# An antibody Fv against a bacterial metallopeptidase family protein

The target is a bacterial metallopeptidase family protein: MDMVIFESLIEDAIERIPKKFKKILEKENIKLLAREKTPDAIHDKFKNSIVFGVFIGVPHNKRSIFNIQSEPTRIELYKESFEQVFKKEEEIETQIVKTVIHEIGHYFGFSEEELRHYRV

The starting binder is an antibody Fv: VH: QVQLVQSGAEVKKPGASVKVSCKASGYTNEYSPLNWMRQAPGQGLEWMGWILIGYGPATYADKFQGRVTFTLDTSISTAYMELSRLRSDDTAVYYCAREVEDEEKNASYLIWGQGTLVTVSS VL: DVVMTQSPLSLPVTLGQPASISCRSSQSLLDSSGEDDLHWYLQKPGQSPQLLIYENSNRFSGVPDRFSGSGSGTDFTLKISRVEAEDVGVYYCMQTLQDPLTFGQGTKLEIK

In silico complex, binder last:
């Protein structure tokens, strides 16, 4: 799909996220960014896995005043990853919602193992 | 028209555990925080933490960390709060409260269950 | 933790007269979207808390228009323009700006 269409699916997915979590994204200035592909560094770290998105930033419980020059806290979403698994835009939108909620768990400092335990 | 129906009153001895259920009916958001509160007799309200409906991560108030566990059974739209190693000062009415969004006003509020009295006595 | 302080803690009122309850927070409750994350509840004897006002100024469905919320930031007021017998109970303010959610101590409204 076109990147513009993927970005519109991200905007639609935001409306399905709990208001408590939308307020966190706004308060902490966490950006949702569309990317064409998973970066090589991330692909190498998670070999043989499809990575839909990553949280990039300092978790809430580890913040410091000396982190002011860092790149913006963000959740990156990888268009090609969604396209490898899903064909319909509706399915991609739903998976974006799940991915963003999962990555917000990382903002709270939960590990992948802990997040898997709480999945429903 | 979300409604939350909690399990019935319980009497427990010190050292036991209690598991309170909270069943949702009516339309709810796909993902919403469900809070747990309690109120000891004649006292104010105290927050115990929340669990995310639809996904499952939980946060616990420091006071209850290590004694309380929140769980979900999404197949029956039911959340659970389990409090272990009960003491007499855990005697309280326990409430679940779920976040609901008012889209017209761009606002949110809590809908509360009816409460569950837990009495801890020797 | 955000400390919520209510006053008065006891409020005897004559039927038909106005009543006013104050809630002060230890920090601003204004969120990033410009809303005050402050809510008012009434707990009637033997009942669960009933929502009156959410996000400071929004009256919940079915709540009479004699109830109103005002203020901003750290200072909030619940007003009852004409107290009725059904208004008896304990009033709580609650903030949802941040975890832990915290409540005022309660204000017991009684009819003189």
């Amino acid at each position: 799909m076109d990147m513009v269409i993927f970005e519109s699916l991200i905007e639609d997915a935001i409306e399905r996220i709990p208001k408590k979590f939308k307020k966190i994204l706004e308060k902490e200035n966490i950006k949702l960014l569309a990317r064409e592909k998973t970066p090589d560094a991330i692909h190498d770290k998670f070999k043989n896995s499809i990575v839909f998105g990553v949280f990039i930033g300092v978790p809430h419980n580890k913040r410091s005043i000396f982190n002011i020059q860092s790149e913006p806290t963000r959740i990156e979403l990888y268009k090609e990853s969604f396209e490898q698994v899903f064909k319909k835009e509706e399915e991609i939108e739903t998976q974006i919602v799940k991915t963003v909620i999962h990555e917000i768990g990382h903002y709270f400092g939960f590990s992948e193992e802990e997040l898997r335990h709480y999945r429903v | 028209q979300v409604q939350l129906v909690q399990s019935g009153a319980e009497v427990k001895k010190p050292g036991a555990s209690v598991k309170v259920s909270c069943k949702a009916s009516g339309y709810t958001n796909e993902y919403s925080p469900l809070n747990w509160m309690r109120q000891a007799p004649g006292q104010g309200l105290e927050w115990m933490g929340w669990i995310l409906i639809g996904y499952g991560p939980a946060t616990y108030a420091d006071k209850f960390q290590g004694r309380v566990t929140f769980t979900l059974d999404t197949s029956i739209s039911t959340a659970y709060m389990e409090l272990s190693r009960l003491r007499s000062d855990d005697t309280a009415v326990y409430y679940c409260a779920r976040e609901v969004e008012d889209e017209e006003k761009n606002a949110s509020y809590l809908i509360w269950g009816q409460g569950t009295l837990v009495t801890v006595s020797s | 933790d955000v400390v919520m302080t209510q006053s008065p803690l006891s409020l005897p009122v004559t039927l038909g007269q106005p009543a006013s309850i104050s809630c002060r927070s230890s920090q601003s409750l204004l969120d990033s979207s410009g809303e005050d994350d402050l809510h008012w509840y009434l707990q009637k004897p033997g009942q669960s808390p009933q929502l009156l006002i959410y996000e400071n100024s929004n009256r919940f469905s079915g709540v009479p228009d004699r109830f109103s919320g005002s203020g901003s930031g750290t200072d909030f007021t619940l007003k009852i323009s004409r107290v009725e017998a059904e208004d008896v109970g304990v009033y709580y303010c609650m903030q949802t700006l941040q975890d832990p959610l915290t409540f005022g101590q309660g204000t017991k409204l009684e009819i003189k």

The site is largely helical. One side is rich in positive charge, with target R16, K19, K20, K22, K23 and K27. Beside it lies a nonpolar surface that includes target P18, F21, V97, I101, F108 and F110.

Binder residues are marked heavy or light, and numbering is sequential along each chain. Every structure and outcome here is computed, and none has been measured in a laboratory. Each mutant is made from, and compared with, the incumbent, the best design so far.

## The first two heavy-chain loops

If heavy G56A is made, would you predict a stronger or weaker binder?

Weaker, by the prediction, so the starting design remains the incumbent. Heavy G56, in CDR-H2, only grazes target Y118, and the mutant has no reliable placement on the target. Glycine allows backbone shapes that other residues resist, but the contacts do not establish a cause.

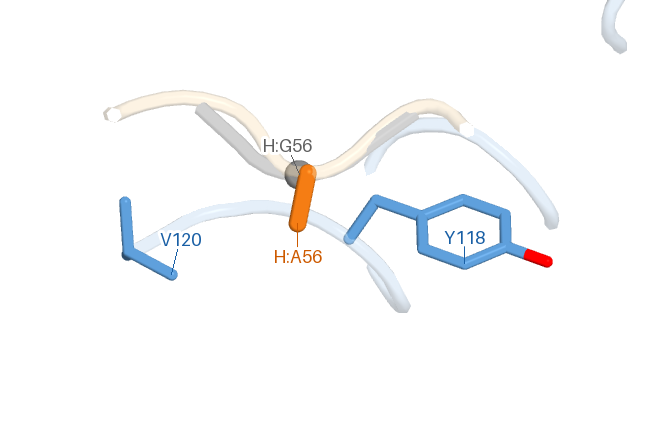
Heavy G56A overlaid on the incumbent's pose, with the old residue gray, the new one orange, and target Y118 and V120 blue. These views use one predicted model apiece and draw its polar contacts as dashes; the text counts only contacts that most of the models share.

Is the heavy W50Y mutant expected to keep, gain or lose binding?

It is expected to lose a great deal, and is dropped. Heavy W50, in CDR-H2, rests against target K20, F21 and F108, whereas the tyrosine mutant cannot be placed with confidence. Tryptophan's double ring probably covers a surface that a single ring cannot span.

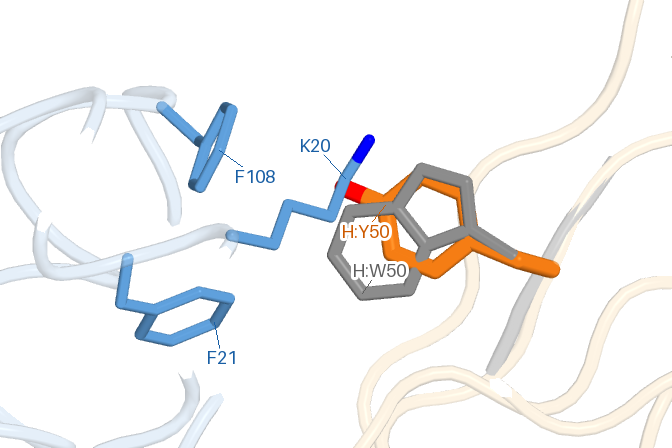
Heavy W50Y overlaid on the incumbent's pose, beside target K20, F21 and F108.

Does heavy P33I make the modelled binder less effective?

No, it is predicted to be more effective, and becomes the incumbent. Proline at this CDR-H1 position meets target K20, while isoleucine reaches F21 as well, plausibly burying more nonpolar surface. Heavy E101 also gains a salt bridge to target K22.

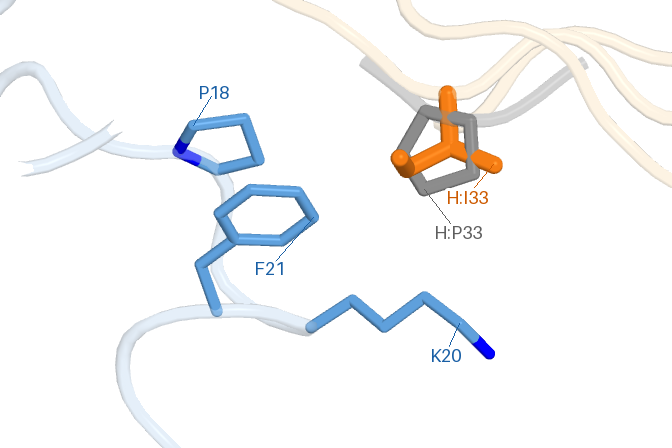
Heavy P33I with target P18, K20 and F21.

With heavy Y31M, would you expect stronger or weaker binding?

Neither: predicted binding is comparable, and the incumbent stays. The CDR-H1 tyrosine lies against target P18, V97 and I101, and methionine retains P18 and I101. Among other shifts, light E55 gains a salt bridge to target K19 as heavy N106 loses its hydrogen bond there. A flexible nonpolar chain seems an adequate substitute for the ring.

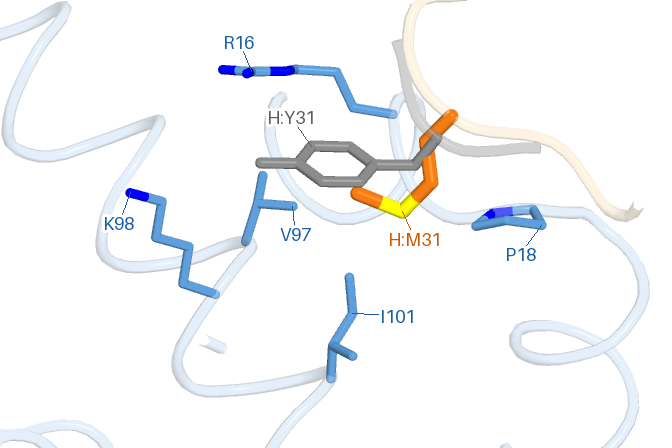
Heavy Y31M with target P18, V97 and I101.

## The third light-chain loop

Should light D99E be expected to keep, gain or lose binding?

It is predicted to lose binding, so aspartate stays. Either acid at this CDR-L3 position forms a salt bridge with target K20, but in the mutant heavy E101 loses its bridge to target K22. The longer glutamate may nudge the interface out of register, although the local contact alone does not explain the result.

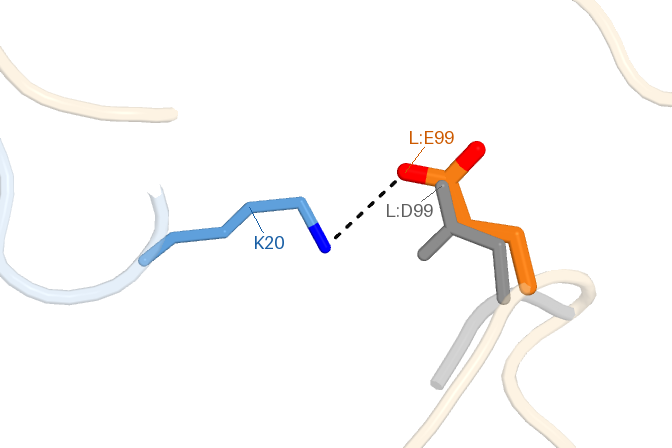
Light D99E with target K20.

Does light L97W reduce predicted binding?

No, predicted binding improves, and the swap is carried forward. Leucine has no consistent partner, while tryptophan reaches target K27, probably laying its broad ring along the lysine's hydrocarbon stem. Heavy E99 also gains hydrogen bonds to the backbone of target K19 and K20, though heavy N106 gives up a backbone hydrogen bond to K19.

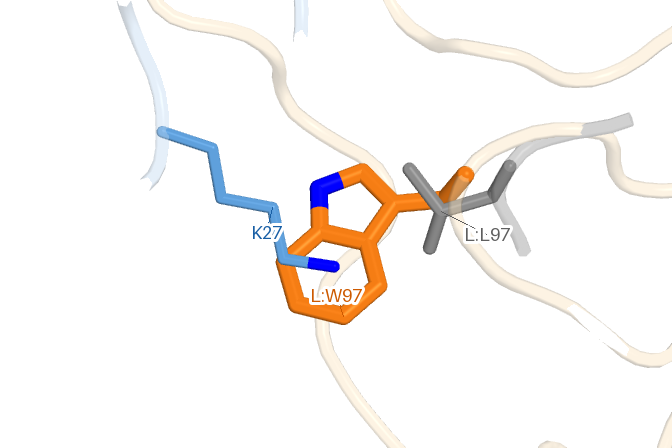
Light L97W with target K27.

## The nonpolar surface and its charged border

If heavy G56M is made, is the predicted binder stronger or weaker?

Neither: it is modelled as about equal, and glycine stays. Where glycine only brushes target Y118, methionine settles against target F21, I101 and F108. These added contacts bring no evident benefit. Since so large a residue fits, simple crowding is unlikely to explain the earlier alanine result.

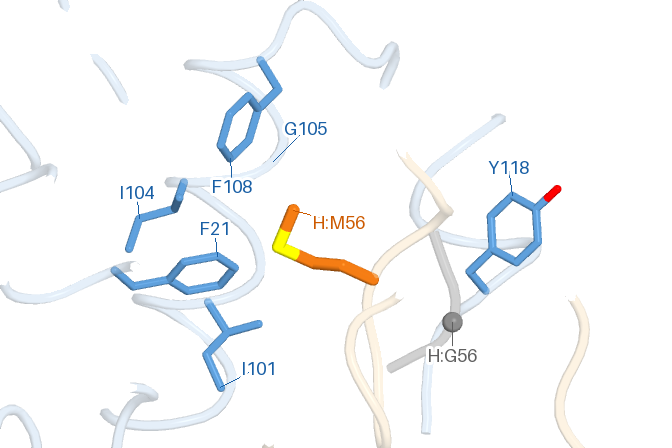
Heavy G56M with target F21, I101, F108 and Y118.

What is expected of heavy Y31N, L52I and S108N together with light D37K: binding kept, gained or lost?

A large loss is predicted, and the mutant, which has no dependable pose, is set aside. In the incumbent, heavy Y31 covers target P18, V97 and I101, heavy L52 meets target F21, and heavy S108 meets target K19. Light D37 pairs with target K23, so lysine there could turn attraction into repulsion. No single swap can be assigned the blame.

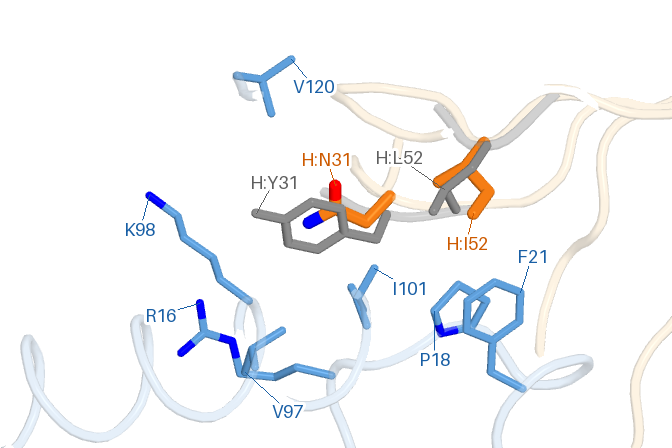
Heavy Y31N and L52I overlaid on the incumbent's pose, near target P18, F21, V97 and I101.

Do heavy W50Y, G54D and E99V with light S32R make the modelled binder less effective?

Yes, far less by the prediction, and the incumbent stands. No trustworthy complex emerges. Heavy W50Y was already costly alone, and valine cannot make the side-chain hydrogen bonds that heavy E99 offers the target backbone. Light S32R replaces a hydrogen-bond partner of target E26 with a bulky cation, while heavy G54 has no regular contact to lose. Their separate effects are unresolved.

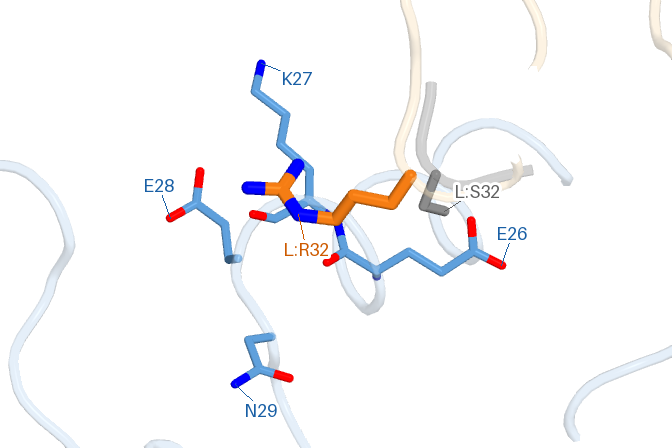
Light S32R overlaid on the incumbent's pose, near target E26 and K27.

If heavy Y55F and E101I are combined with light W97D and D99Q, would you predict stronger or weaker binding?

Weaker is the prediction, and none of the swaps is kept. Heavy F55 loses the tyrosine's hydrogen bond to target H102 but lies against target K98 and I101. Heavy E101I gives up a salt bridge to target K22 and a hydrogen bond to the K19 backbone. Light W97D lets go of target K27, and light D99Q trades the salt bridge with target K20 for a hydrogen bond and packing. Lost charge pairing may contribute, but the effects are mixed together.

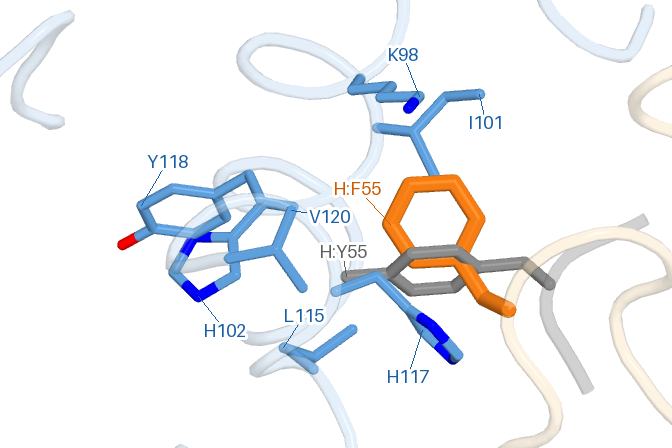
Heavy Y55F with target K98, I101 and H102.

Is heavy Y31D predicted to keep, gain or lose binding?

It is predicted to lose heavily, so tyrosine stays. Aspartate retains target P18 but leaves V97 and I101. Nearby, heavy E30 loses its salt bridge to target R16, and heavy I33 parts from target F21. Given that methionine is tolerated, this position appears to need nonpolar bulk, which a short, charged side chain lacks.

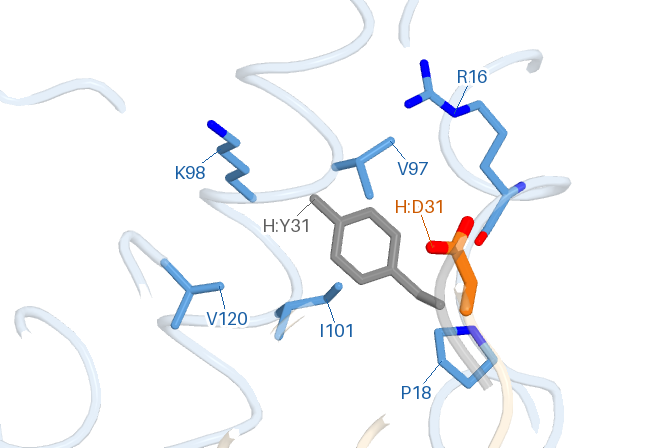
Heavy Y31D with target R16, P18, V97 and I101.

Do heavy E30L, L52V and N106D with light D99S lower predicted binding?

Yes, predicted binding falls sharply, and the incumbent is unchanged. The mutant cannot be positioned reliably. The swaps remove the acids that pair with target R16 and K20, shorten the side chain touching target F21, and alter a hydrogen-bond partner of target K19. Losing the salt bridges is a plausible cause, though it is not tested separately.

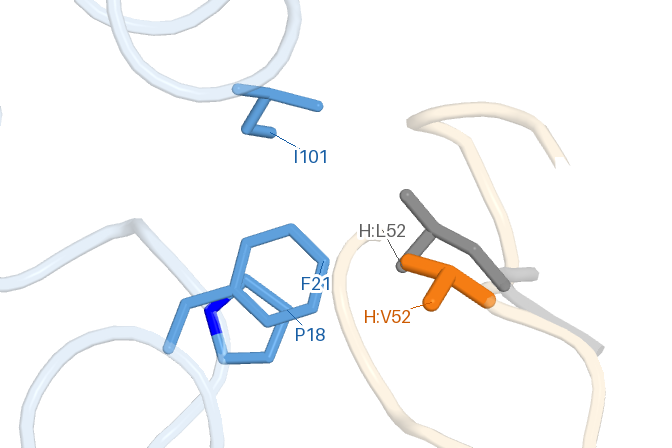
Heavy L52V overlaid on the incumbent's pose, near target P18, F21 and I101.

## Aromatic positions and the surrounding loops

Would heavy W50L give a stronger or weaker binder in the prediction?

A much weaker one is predicted, and tryptophan stays. Leucine still touches target K20 but no longer reaches F21 or F108. Together with the tyrosine mutant, this suggests that being nonpolar or aromatic is insufficient, and that the size and shape of tryptophan matter.

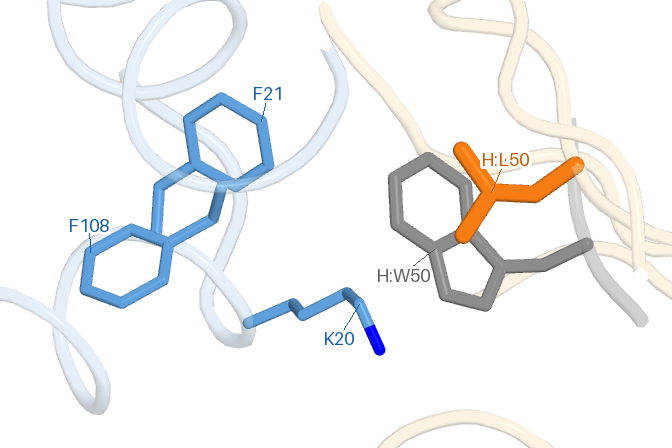
Heavy W50L with target K20, F21 and F108.

Would you expect light W97M to keep, gain or lose binding?

A loss is expected, so the swap is dropped. Methionine, like the original leucine, finds no lasting contact, leaving target K27 without the ring's packing. Heavy E99 also loses its hold on target K19, and new contacts, including a salt bridge from light E35 to that lysine, apparently fail to compensate. A broad ring seems better suited here than an aliphatic chain.

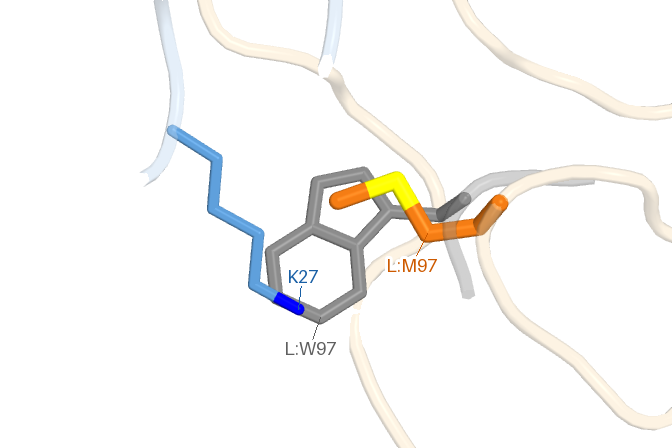
Light W97M with target K27.

Do heavy Y55F and T59N with light D31I and E55D leave the modelled binder less effective?

No, it is predicted to be more effective, and this mutant becomes the incumbent. Heavy F55 gives up the hydrogen bond to target H102 and spreads its packing from target I101 to K98 and V120. Heavy N59 skims target F108 and F110, where threonine skimmed only F110. Both light swaps surrender salt bridges to target K23: light I31 just grazes target E26, and light D55 has no stable partner. Light D37 keeps its own bridge to K23 and now packs against it too.

Elsewhere, heavy W50 gains target F110, heavy Y31 loses target I101, heavy L52 loses target F21, and heavy E103 comes near the like-charged target E15. The new packing may outweigh these costs, but no swap earns the credit alone, and heavy Y55F also appears in an earlier mutant that fares worse.

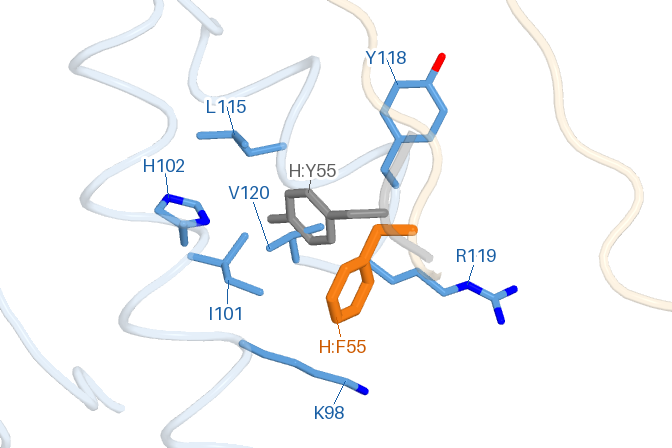
Heavy Y55F with target K98, I101, H102 and V120.

If heavy W50K is made, would you predict a stronger or weaker binder?

Far weaker, as modelled, and the incumbent holds. Tryptophan now spans target K20, F21, F108 and F110, while the lysine mutant yields no credible pose. Lysine probably both forfeits the ring packing and brings a positive charge close to target K20.

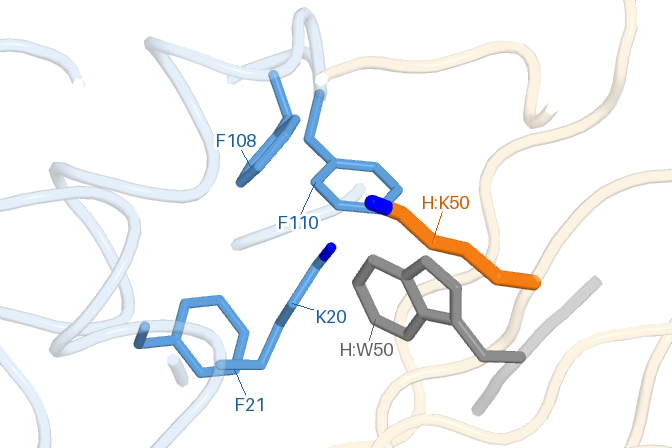
Heavy W50K overlaid on the incumbent's pose, beside target K20, F21, F108 and F110.

## The whole interface

The best design of the series is: VH: QVQLVQSGAEVKKPGASVKVSCKASGYTNEYSILNWMRQAPGQGLEWMGWILIGFGPANYADKFQGRVTFTLDTSISTAYMELSRLRSDDTAVYYCAREVEDEEKNASYLIWGQGTLVTVSS VL: DVVMTQSPLSLPVTLGQPASISCRSSQSLLISSGEDDLHWYLQKPGQSPQLLIYDNSNRFSGVPDRFSGSGSGTDFTLKISRVEAEDVGVYYCMQTWQDPLTFGQGTKLEIK

It carries heavy P33I, Y55F and T59N with light D31I, E55D and L97W. It is predicted to bind far better than the start, and its interface is modelled with confidence.

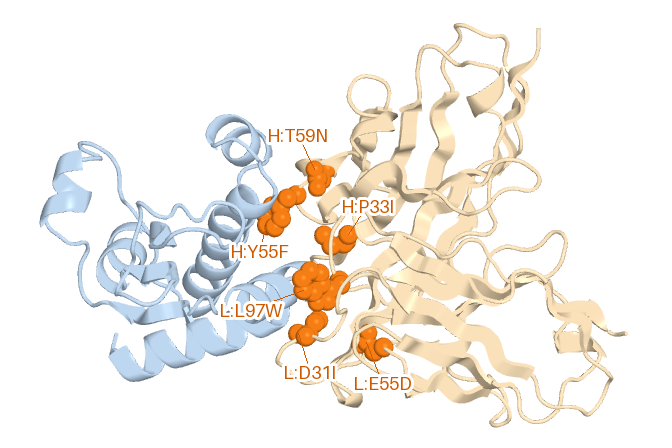
The final complex, with the target pale blue, the binder pale orange, and side chains that differ from the start as orange spheres.

The predictions favor a nonpolar core built around heavy W50, which covers target K20, F21, F108 and F110. Beside it they prefer isoleucine to proline at heavy 33, and a sizeable, largely nonpolar residue such as tyrosine or methionine at heavy 31. Tryptophan at light 97 extends the interface to target K27. Heavy F55 fits against target K98, I101 and V120, though its support comes only from a combined mutant.

Around this core, the favored design meets the target's basic residues with acids: heavy E30 at R16, heavy E101 at K22, light D99 at K20 and light D37 at K23, with heavy E99 at the backbone of target K19 and K20. Not every salt bridge is needed, since those from light 31 and 55 disappear in the best design. The predictions argue against replacing heavy W50, putting a short acid at heavy 31 or alanine at heavy 56, lengthening light D99, or giving up the ring at light 97.